# A Four-Helix Minibinder Against a Polyketide Cyclase-like Protein

The target is a polyketide cyclase / dehydrase and lipid transport protein from *Andreprevotia*.

Target sequence: MYRYQIETQVSATPAQLFAAKLNIADWPRWDQGLEATGIDVPVQEGAAFWLRPQGGPTVRMLIETLIAPHCFSDVAVLMGARLRTRSEFIANAQGTLVRETLECWGPLAWLWNRLLVRKLAAGAADEIRTFAGYVVAQS

Starting binder: MTKEKRKELLRRLREAMPGYGEVIDLIEELFDEFEDEEEDDEDVDVEEALEALKRAIKEDPEMFLRILRRFLRR

The two are predicted to dock like this:
Amino acid sequence: MYRYQIETQVSATPAQLFAAKLNIADWPRWDQGLEATGIDVPVQEGAAFWLRPQGGPTVRMLIETLIAPHCFSDVAVLMGARLRTRSEFIANAQGTLVRETLECWGPLAWLWNRLLVRKLAAGAADEIRTFAGYVVAQS
Amino acid sequence: MTKEKRKELLRRLREAMPGYGEVIDLIEELFDEFEDEEEDDEDVDVEEALEALKRAIKEDPEMFLRILRRFLRR
Repeated sequence: MYRYQIETQVSATPAQLFAAKLNIADWPRWDQGLEATGIDVPVQEGAAFWLRPQGGPTVRMLIETLIAPHCFSDVAVLMGARLRTRSEFIANAQGTLVRETLECWGPLAWLWNRLLVRKLAAGAADEIRTFAGYVVAQS
Repeated sequence: MTKEKRKELLRRLREAMPGYGEVIDLIEELFDEFEDEEEDDEDVDVEEALEALKRAIKEDPEMFLRILRRFLRR
């Protein structure tokens, strides 16, 4: 298993960040790595959704954990591996400490770590700041 | 995965899948990009990795090629 954890302070509240995560179809508006995202069922734990990264194939996603307003966790179904992304929103005096945990496991996790997961972890702080900036601008 | 394990994996994959030379050549090219990195701390089982690669290639070789090409060089 490959595991990365990134913590980034932002000014948005946990409720603002969590609500924006629940809006699955909106993710490309703040995530520049995505062409499109969508969900055809109610947003709830166990629901399947999909995303299409820039230039990539469509990826099947599962909502794993929803704890309003503090936790959104999803699992990407990859060839020979799975990638969990867990976002935790911890309130403090300056707004929110965003803790993002990436975990990749499976027989080809070593491959996906080199192709994708290390790059996601390296860019996570900047992505979180962009996401939070979008969220604040919408309020 | 160590450099030695990657070489063994590639050799065994070519032996097991002689009709998939294009896919295996791309995997080899990808492994060459890995040589400058020493960050694979996980002990990878070569037999498990071999079986997973064989399965991925057989199920959808064109999808697997598309994925590999996407991540080879910007």

Every structure and every statement about binding here is a computed prediction; no laboratory affinity measurement supports any of them.

## Helix 3 and the neighboring loop

The first mutant carries one edit, alanine 49 to serine. Ala49 sits on the binder's third helix, where its small side chain lies against the target's Trp110. Predicted affinity rises, and the mutant becomes the best design so far. Ser49 stays against Trp110 and adds two hydrogen bonds, one to the Trp110 side chain and one to the backbone of the target's Pro107. The likely reason is that serine is still small enough for this spot but brings a polar group that alanine lacks.

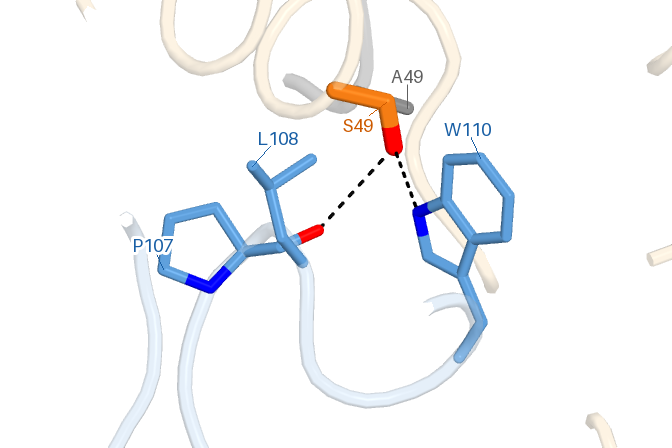
In this close-up, serine 49 (orange) replaces alanine (gray) beside the target's Pro107, Leu108 and Trp110 (blue). The close-ups each come from a single predicted structure, whose polar contacts are dashed; some don't hold up in repeat predictions, and the text doesn't count them.

The next mutant combines glutamate 37 to aspartate with leucine 53 to methionine. Glu37, in the loop after helix 2, only grazes the target's Arg114, while Leu53 on helix 3 covers the target's Leu108. Together the edits are predicted to bind better, and both are carried forward. Asp37 now forms a salt bridge with the target's Arg118. Met53 spreads lightly over Leu108, Trp110 and Leu111, and the binder's Phe34 shifts from Trp110 toward Leu111 and Leu115. The shorter acid may suit the arginine better, but the two edits cannot be separated.

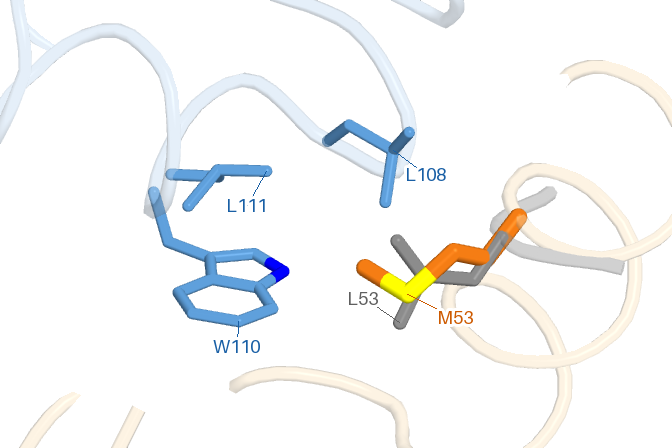
Leucine 53 to methionine, shown with the target's Leu108, Trp110 and Leu111.

## The acidic loop and helix 2

Now a single edit, glutamate 35 to tyrosine. Glu35 lies in the loop, and its backbone hydrogen-bonds to the target's Arg114. The mutant is predicted to bind worse, so the best design so far stands. Tyr35 lies against Trp110 and Arg114, but its backbone bond passes to the binder's Phe34, which leaves Leu111. The binder's Arg6 also loses its place on Trp110. A plausible reading is that the bulky ring wins contacts of its own by disturbing its neighbors'.

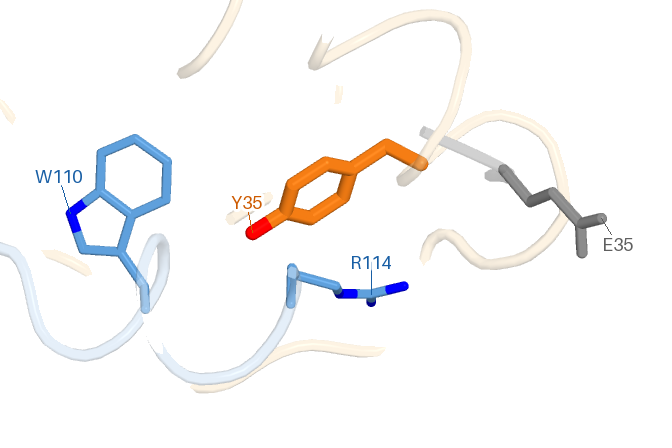
Glutamate 35 to tyrosine, next to the target's Trp110 and Arg114.

Three edits come next: isoleucine 27 to leucine, leucine 30 to valine and aspartate 60 to asparagine. Ile27 has no lasting contact with the target, Leu30 on helix 2 rests on the target's Leu115, and Asp60 just brushes the target's Met79. Predicted affinity rises, and this mutant becomes the best design so far. The edited residues themselves gain nothing visible; Val30 even touches Leu115 less than leucine did. The gains lie elsewhere: Asp37 now pairs with both Arg114 and Arg118, Glu48 reaches Pro107, and Met53 sits more firmly on Leu108. How the edits bring this about is unclear.

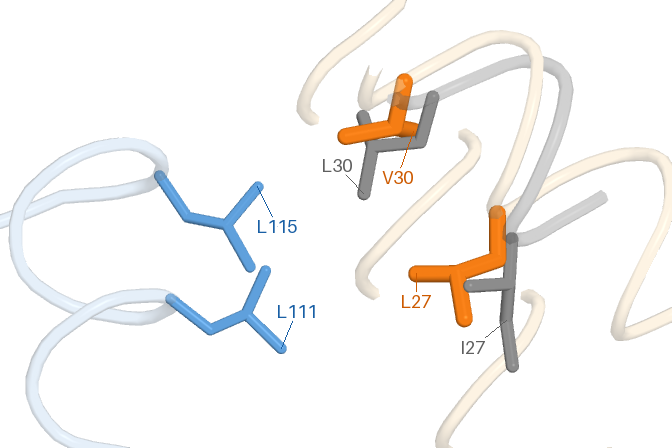
Leucine 30 to valine and isoleucine 27 to leucine, with the target's Leu111 and Leu115.

## Trp110 and the arginine pair

This mutant joins phenylalanine 31 to tryptophan, glutamate 35 to aspartate and isoleucine 67 to methionine. Phe31 on helix 2 lies against Trp110, Glu35 holds Arg114 through its backbone, and Ile67 on helix 4 covers the target's Pro57 and Trp112. Predicted affinity falls sharply, and the edits are dropped. All three new residues keep those same contacts. What disappears is the charge pairing of Asp37 with Arg114 and Arg118, and of Asp40 with Arg114, which may contribute to the drop.

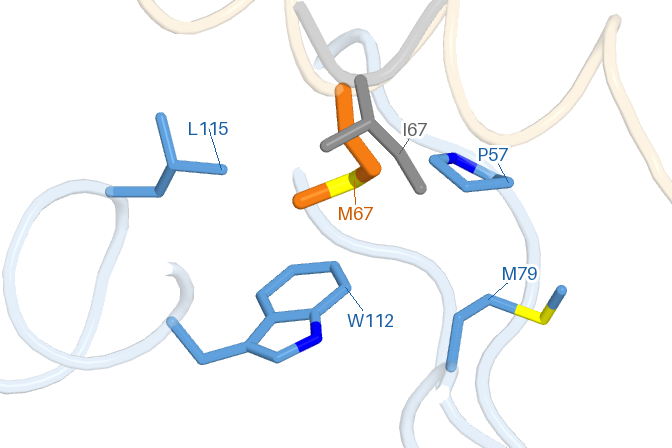
Isoleucine 67 to methionine, with the target's Pro57, Met79, Trp112 and Leu115.

Arginine 74 to glutamine is tried alone. Arg74 is the binder's last residue and makes no lasting contact. Predicted affinity is essentially unchanged, and the best design so far is kept. Gln74 does form a hydrogen bond with the target's Lys119, but one polar contact at a chain end probably adds little.

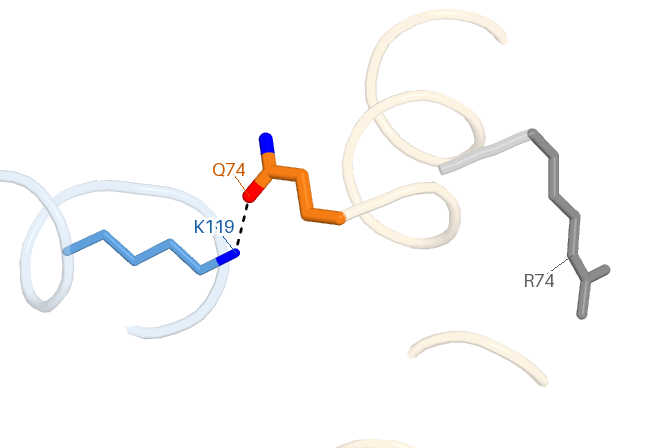
Arginine 74 to glutamine, near the target's Lys119, with the earlier binder laid over the new model.

Next come phenylalanine 34 to tryptophan, aspartate 37 to tryptophan and glutamate 48 to methionine. Phe34 covers Leu111 and Arg114, Asp37 bridges Arg114 and Arg118, and Glu48 lies against Pro107. This mutant is predicted to bind far worse and is set aside. Trp34 rests on Arg114 and Leu115, Trp37 covers Trp110, Leu111 and Arg114, and Met48 only skims Pro107. Arg6 loses Trp110, and the backbone bond from Glu35 is gone. Tryptophan has no negative charge to pair with two arginines, which probably matters, though three edits share the result.

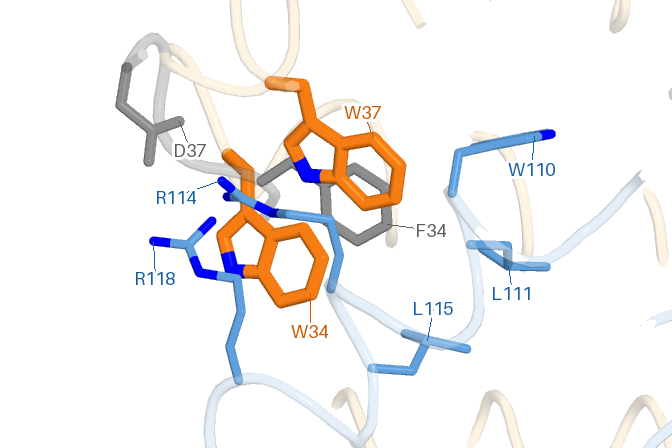
Phenylalanine 34 and aspartate 37, both to tryptophan, among the target's Trp110, Leu111, Arg114, Leu115 and Arg118.

## The aromatic contacts

Phenylalanine 31 to tyrosine, phenylalanine 34 to asparagine and alanine 52 to arginine are made together. Phe31 lies on Trp110, Phe34 on Leu111 and Arg114, and Ala52 fits against Pro107 and Leu108. Predicted affinity drops by a wide margin, so the best design so far remains. The model no longer places the binder reliably, so there are no new contacts to read. Putting polar or charged groups at greasy positions is a reasonable suspect.

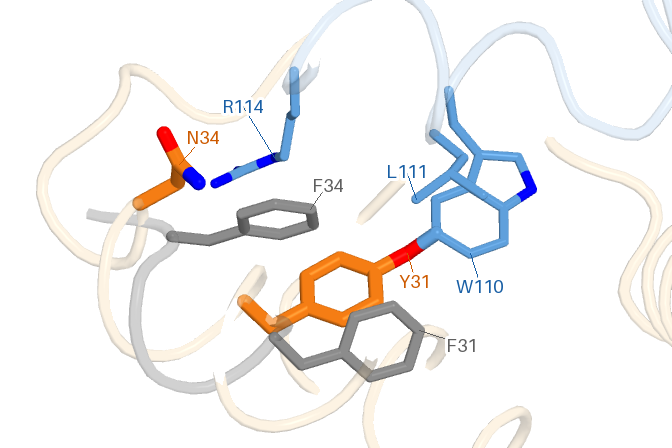
Phenylalanine 34 to asparagine and phenylalanine 31 to tyrosine, with the target's Trp110, Leu111 and Arg114.

The same tyrosine at position 31 returns with asparagine 60 to leucine and phenylalanine 71 to leucine. Phe31 covers Trp110, Asn60 grazes Met79, and Phe71 on helix 4 lies against Leu115. The mutant is predicted to bind much worse and is not kept. Again the binder's placement is uncertain, so the contacts cannot say which edit is to blame.

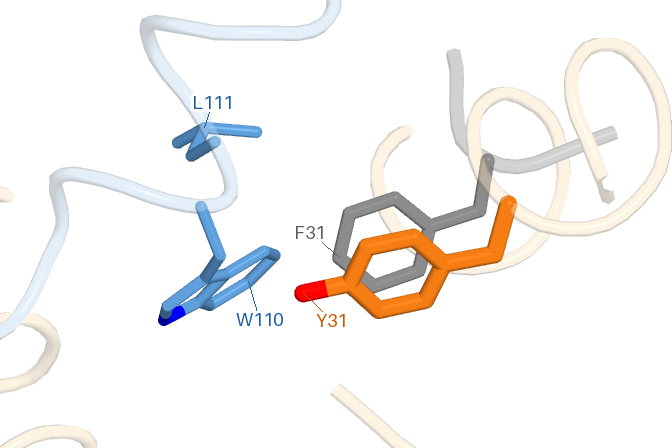
Phenylalanine 31 to tyrosine, with the target's Trp110 and Leu111.

Another triple mutant has leucine 9 to tyrosine, aspartate 40 to leucine and serine 49 to leucine. Leu9 on helix 1 rests on Trp110, Asp40 pairs with Arg114, and Ser49 holds its hydrogen bonds to Trp110 and the Pro107 backbone. Predicted affinity falls heavily, and the edits are discarded. Tyr9 loses the target, Leu40 moves onto Trp110, and Leu49 touches only Leu108. Asp37 also lets go of both arginines. Leucine can replace neither serine's hydrogen bonds nor aspartate's charge, a likely part of the loss.

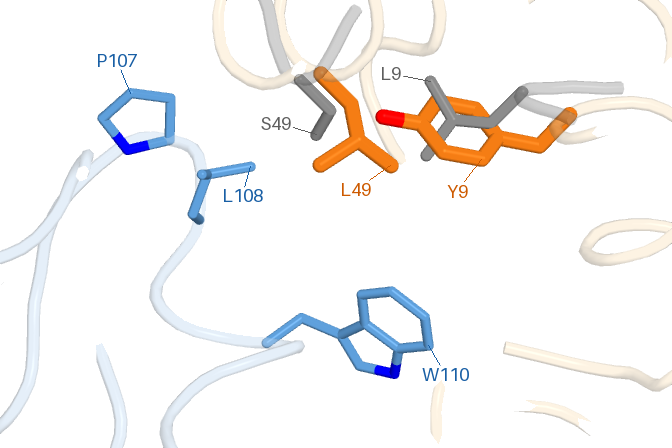
Serine 49 to leucine and leucine 9 to tyrosine, around the target's Pro107, Leu108 and Trp110.

## Around Leu108 and Leu115

Methionine 53 to isoleucine stands alone. Met53 covers Leu108, Trp110 and Leu111. The prediction barely moves, and the best design so far stays in place. Ile53 keeps Leu108 but gives up the other two, and the binder's Asp41 leaves the target's Tyr2. Another greasy side chain over Leu108 may be enough here.

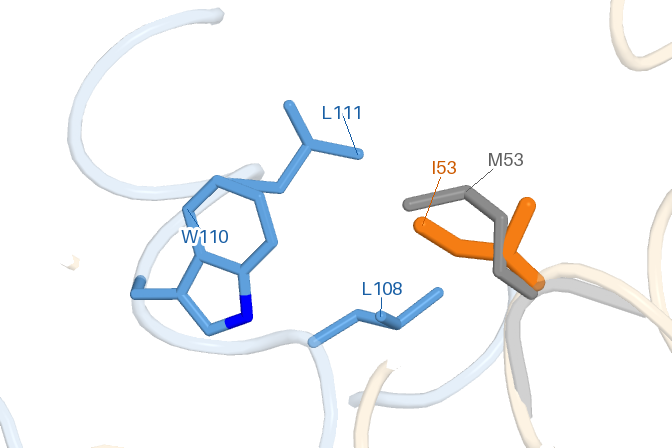
Methionine 53 to isoleucine, with the target's Leu108, Trp110 and Leu111.

The following mutant has phenylalanine 34 to tryptophan, alanine 52 to tryptophan and phenylalanine 71 to tyrosine. Phe34 sits on Leu111 and Arg114, Ala52 on Pro107 and Leu108, and Phe71 on Leu115. It is predicted to bind worse, and nothing carries over. Yet Trp34 adds Trp110 and Leu115, Trp52 adds the target's Gly80, and Tyr71 keeps Leu115. Met53 loses Trp110, and Asp41 loses Tyr2. Crowding by the large rings is possible, but the contacts do not settle it.

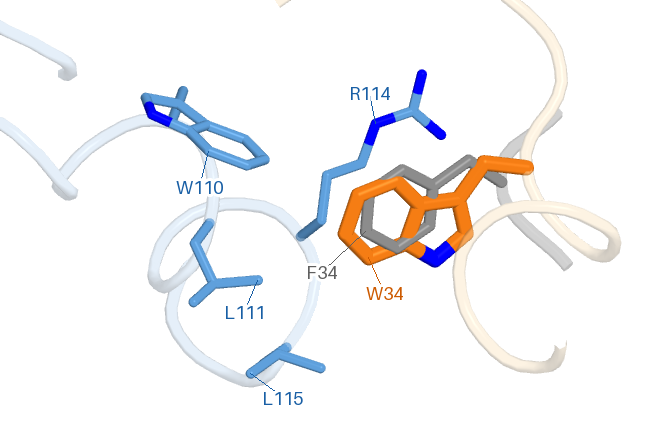
Phenylalanine 34 to tryptophan, facing the target's Trp110, Leu111, Arg114 and Leu115.

Valine 30 to tyrosine, phenylalanine 31 to valine and glutamate 38 to phenylalanine follow. Val30 skims Leu115, Phe31 lies on Trp110, and Glu38 touches nothing on the target. Predicted affinity plunges, and the best design so far is unchanged. Tyr30 covers Leu111 and Leu115 and hydrogen-bonds to the Leu115 backbone, Val31 still meets Trp110, and Phe38 remains without a contact. Asp37 loses both arginines, and Glu35 its backbone bond. Valine's smaller surface against Trp110 may also count.

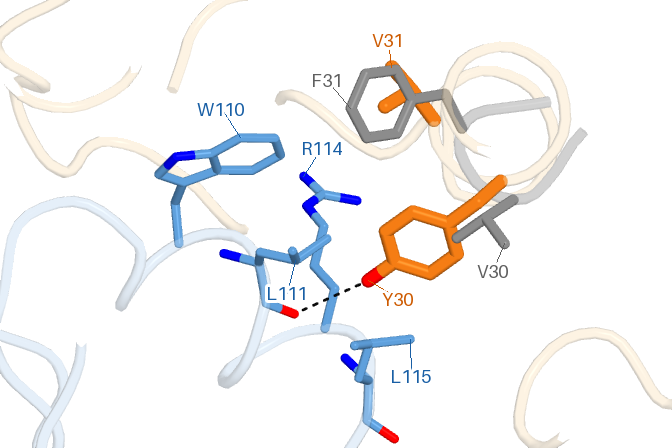
Valine 30 to tyrosine and phenylalanine 31 to valine, with the target's Trp110, Leu111, Arg114 and Leu115.

Glutamate 4 to arginine is paired with phenylalanine 31 to histidine. Glu4 on helix 1 has no contact with the target; Phe31 holds Trp110. The pair is predicted to bind worse and is rejected. Arg4 still touches nothing, His31 leaves Trp110, and the binder's Leu9 and Val44 leave it too. Histidine is smaller and more polar than phenylalanine, so it is probably a poorer partner for this surface.

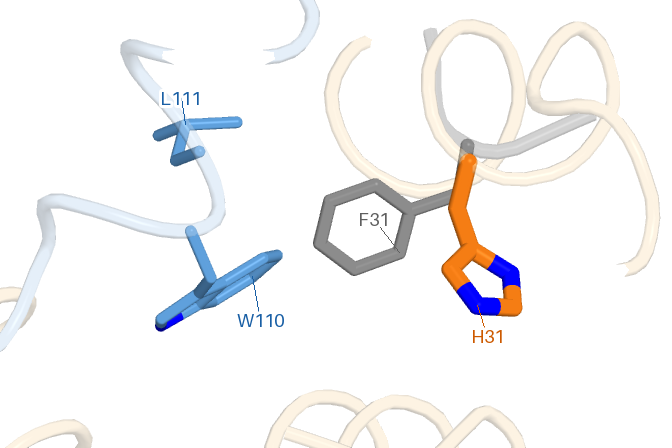
Phenylalanine 31 to histidine, with the target's Trp110 and Leu111.

## The chain start, the loop and helix 4

Methionine 1 to tryptophan is combined with phenylalanine 34 to glutamine. Met1 lies against Trp110, and Phe34 covers Leu111 and Arg114. Predicted affinity falls steeply, leaving the best design so far in place. Trp1 keeps Trp110. Gln34 stays on Arg114 and gains a hydrogen bond to Arg118, but gives up Leu111, while Asp40 loses Arg114. The polar side chain may be a weak substitute for an aromatic ring beside leucine.

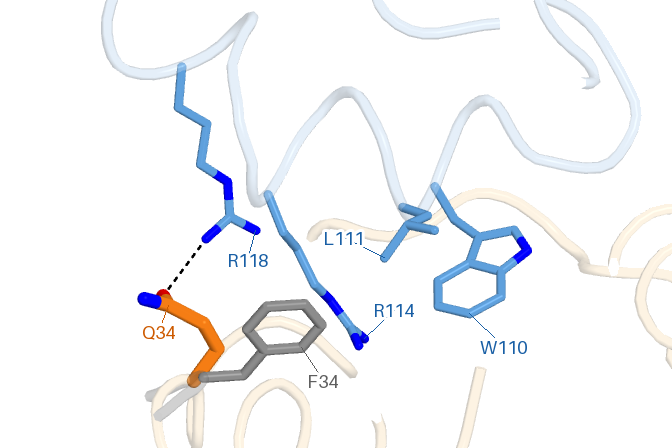
Phenylalanine 34 to glutamine, with the target's Trp110, Leu111, Arg114 and Arg118.

Phenylalanine 31 to tyrosine appears again, with aspartate 37 to glycine and alanine 56 to tyrosine. Phe31 covers Trp110, Asp37 bridges both arginines, and Ala56 on helix 3 touches Met79. The mutant is predicted to bind far worse and goes no further. Tyr31 moves to Arg114, and Gly37 touches nothing. Tyr56 keeps Met79 and adds Gly80, including a hydrogen bond to its backbone. Glycine has no charged side chain to offer the arginines, a probable cost that the gain at Gly80 does not offset.

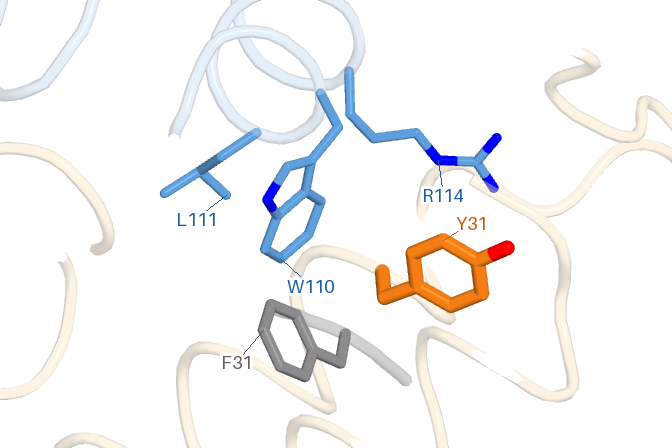
Phenylalanine 31 to tyrosine, with the target's Trp110, Leu111 and Arg114.

Methionine 1 to lysine is made with arginine 66 to glutamate. Met1 rests on Trp110; Arg66 on helix 4 lies along Pro57 and hydrogen-bonds to the backbone of the target's Gly56. Predicted affinity holds about level, so the best design so far is retained. Lys1 loses its contact, and Glu66 keeps Pro57 but not the hydrogen bond. Asp37 loses both salt bridges as well, yet the prediction hardly responds. The contacts do not explain this, and it warns against reading too much into any single lost bridge.

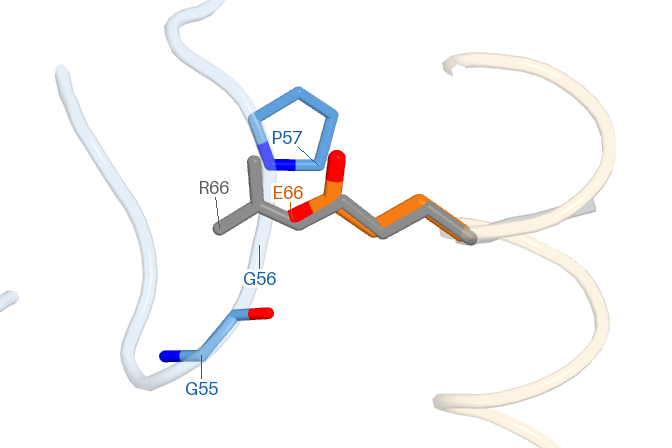
Arginine 66 to glutamate, beside the target's Gly55, Gly56 and Pro57.

Aspartate 41 to glutamate, alanine 52 to leucine and arginine 70 to glutamine form another mutant. Asp41 touches Tyr2, Ala52 sits on Pro107 and Leu108, and Arg70 on helix 4 hydrogen-bonds to the backbone of the target's Gln54. Predicted affinity falls a long way, and the edits are not adopted. Glu41 loses Tyr2, Leu52 keeps both contacts, and Gln70 keeps its hydrogen bond and adds Gly55. The binder's Glu39 now pairs with Arg114, while Asp40 no longer does. Such mixed changes do not account for so large a drop.

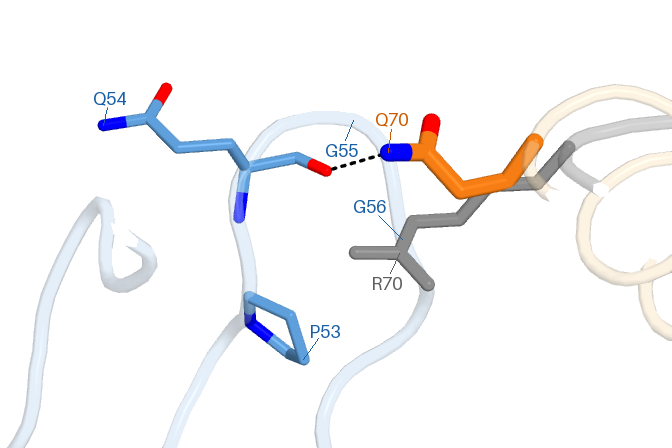
Arginine 70 to glutamine, with the target's Pro53, Gln54, Gly55 and Gly56.

## The best design overall

The best design is the mutant that brought in Leu27, Val30 and Asn60, on top of Ser49, Asp37 and Met53. It is predicted to bind far better than the starting binder.

Best binder: MTKEKRKELLRRLREAMPGYGEVIDLLEEVFDEFEDDEEDDEDVDVEESLEAMKRAIKENPEMFLRILRRFLRR

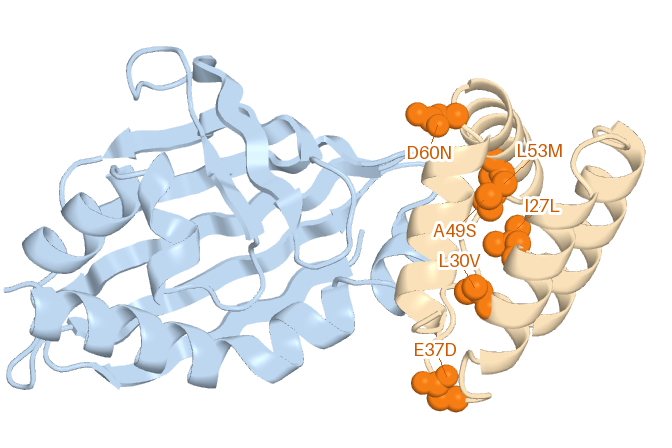
The whole complex, with the target in pale blue, the binder in pale orange and the side chains that differ from the start as orange spheres.

## What this target wants from a binder

The predictions favor a greasy surface around the target's Trp110, with phenylalanine at binder position 31. Tryptophan, tyrosine, valine and histidine there all appear in losing mutants, though never alone. Phenylalanine at 34 and 71 is likewise favored over the replacements tried, with the same doubt.

Position 49 wants something small and polar: serine gains on its own, while leucine appears in a mutant that does much worse. Position 52 seems best left as alanine, since arginine, tryptophan and leucine all came with losses. Position 53 accepts methionine or isoleucine over Leu108.

Facing Arg114 and Arg118, the predictions favor acids in the loop. Aspartate at 37 belongs to a winning pair, while tryptophan and glycine there accompany large losses. Keep glutamate at 35, because tyrosine alone does worse. These salt bridges are still no guarantee, as one mutant loses those of Asp37 at little predicted cost.

The chain end at position 74 looks tolerant. Above all, avoid judging an edit by its own new contacts: several mutants gain them and are still predicted to bind worse.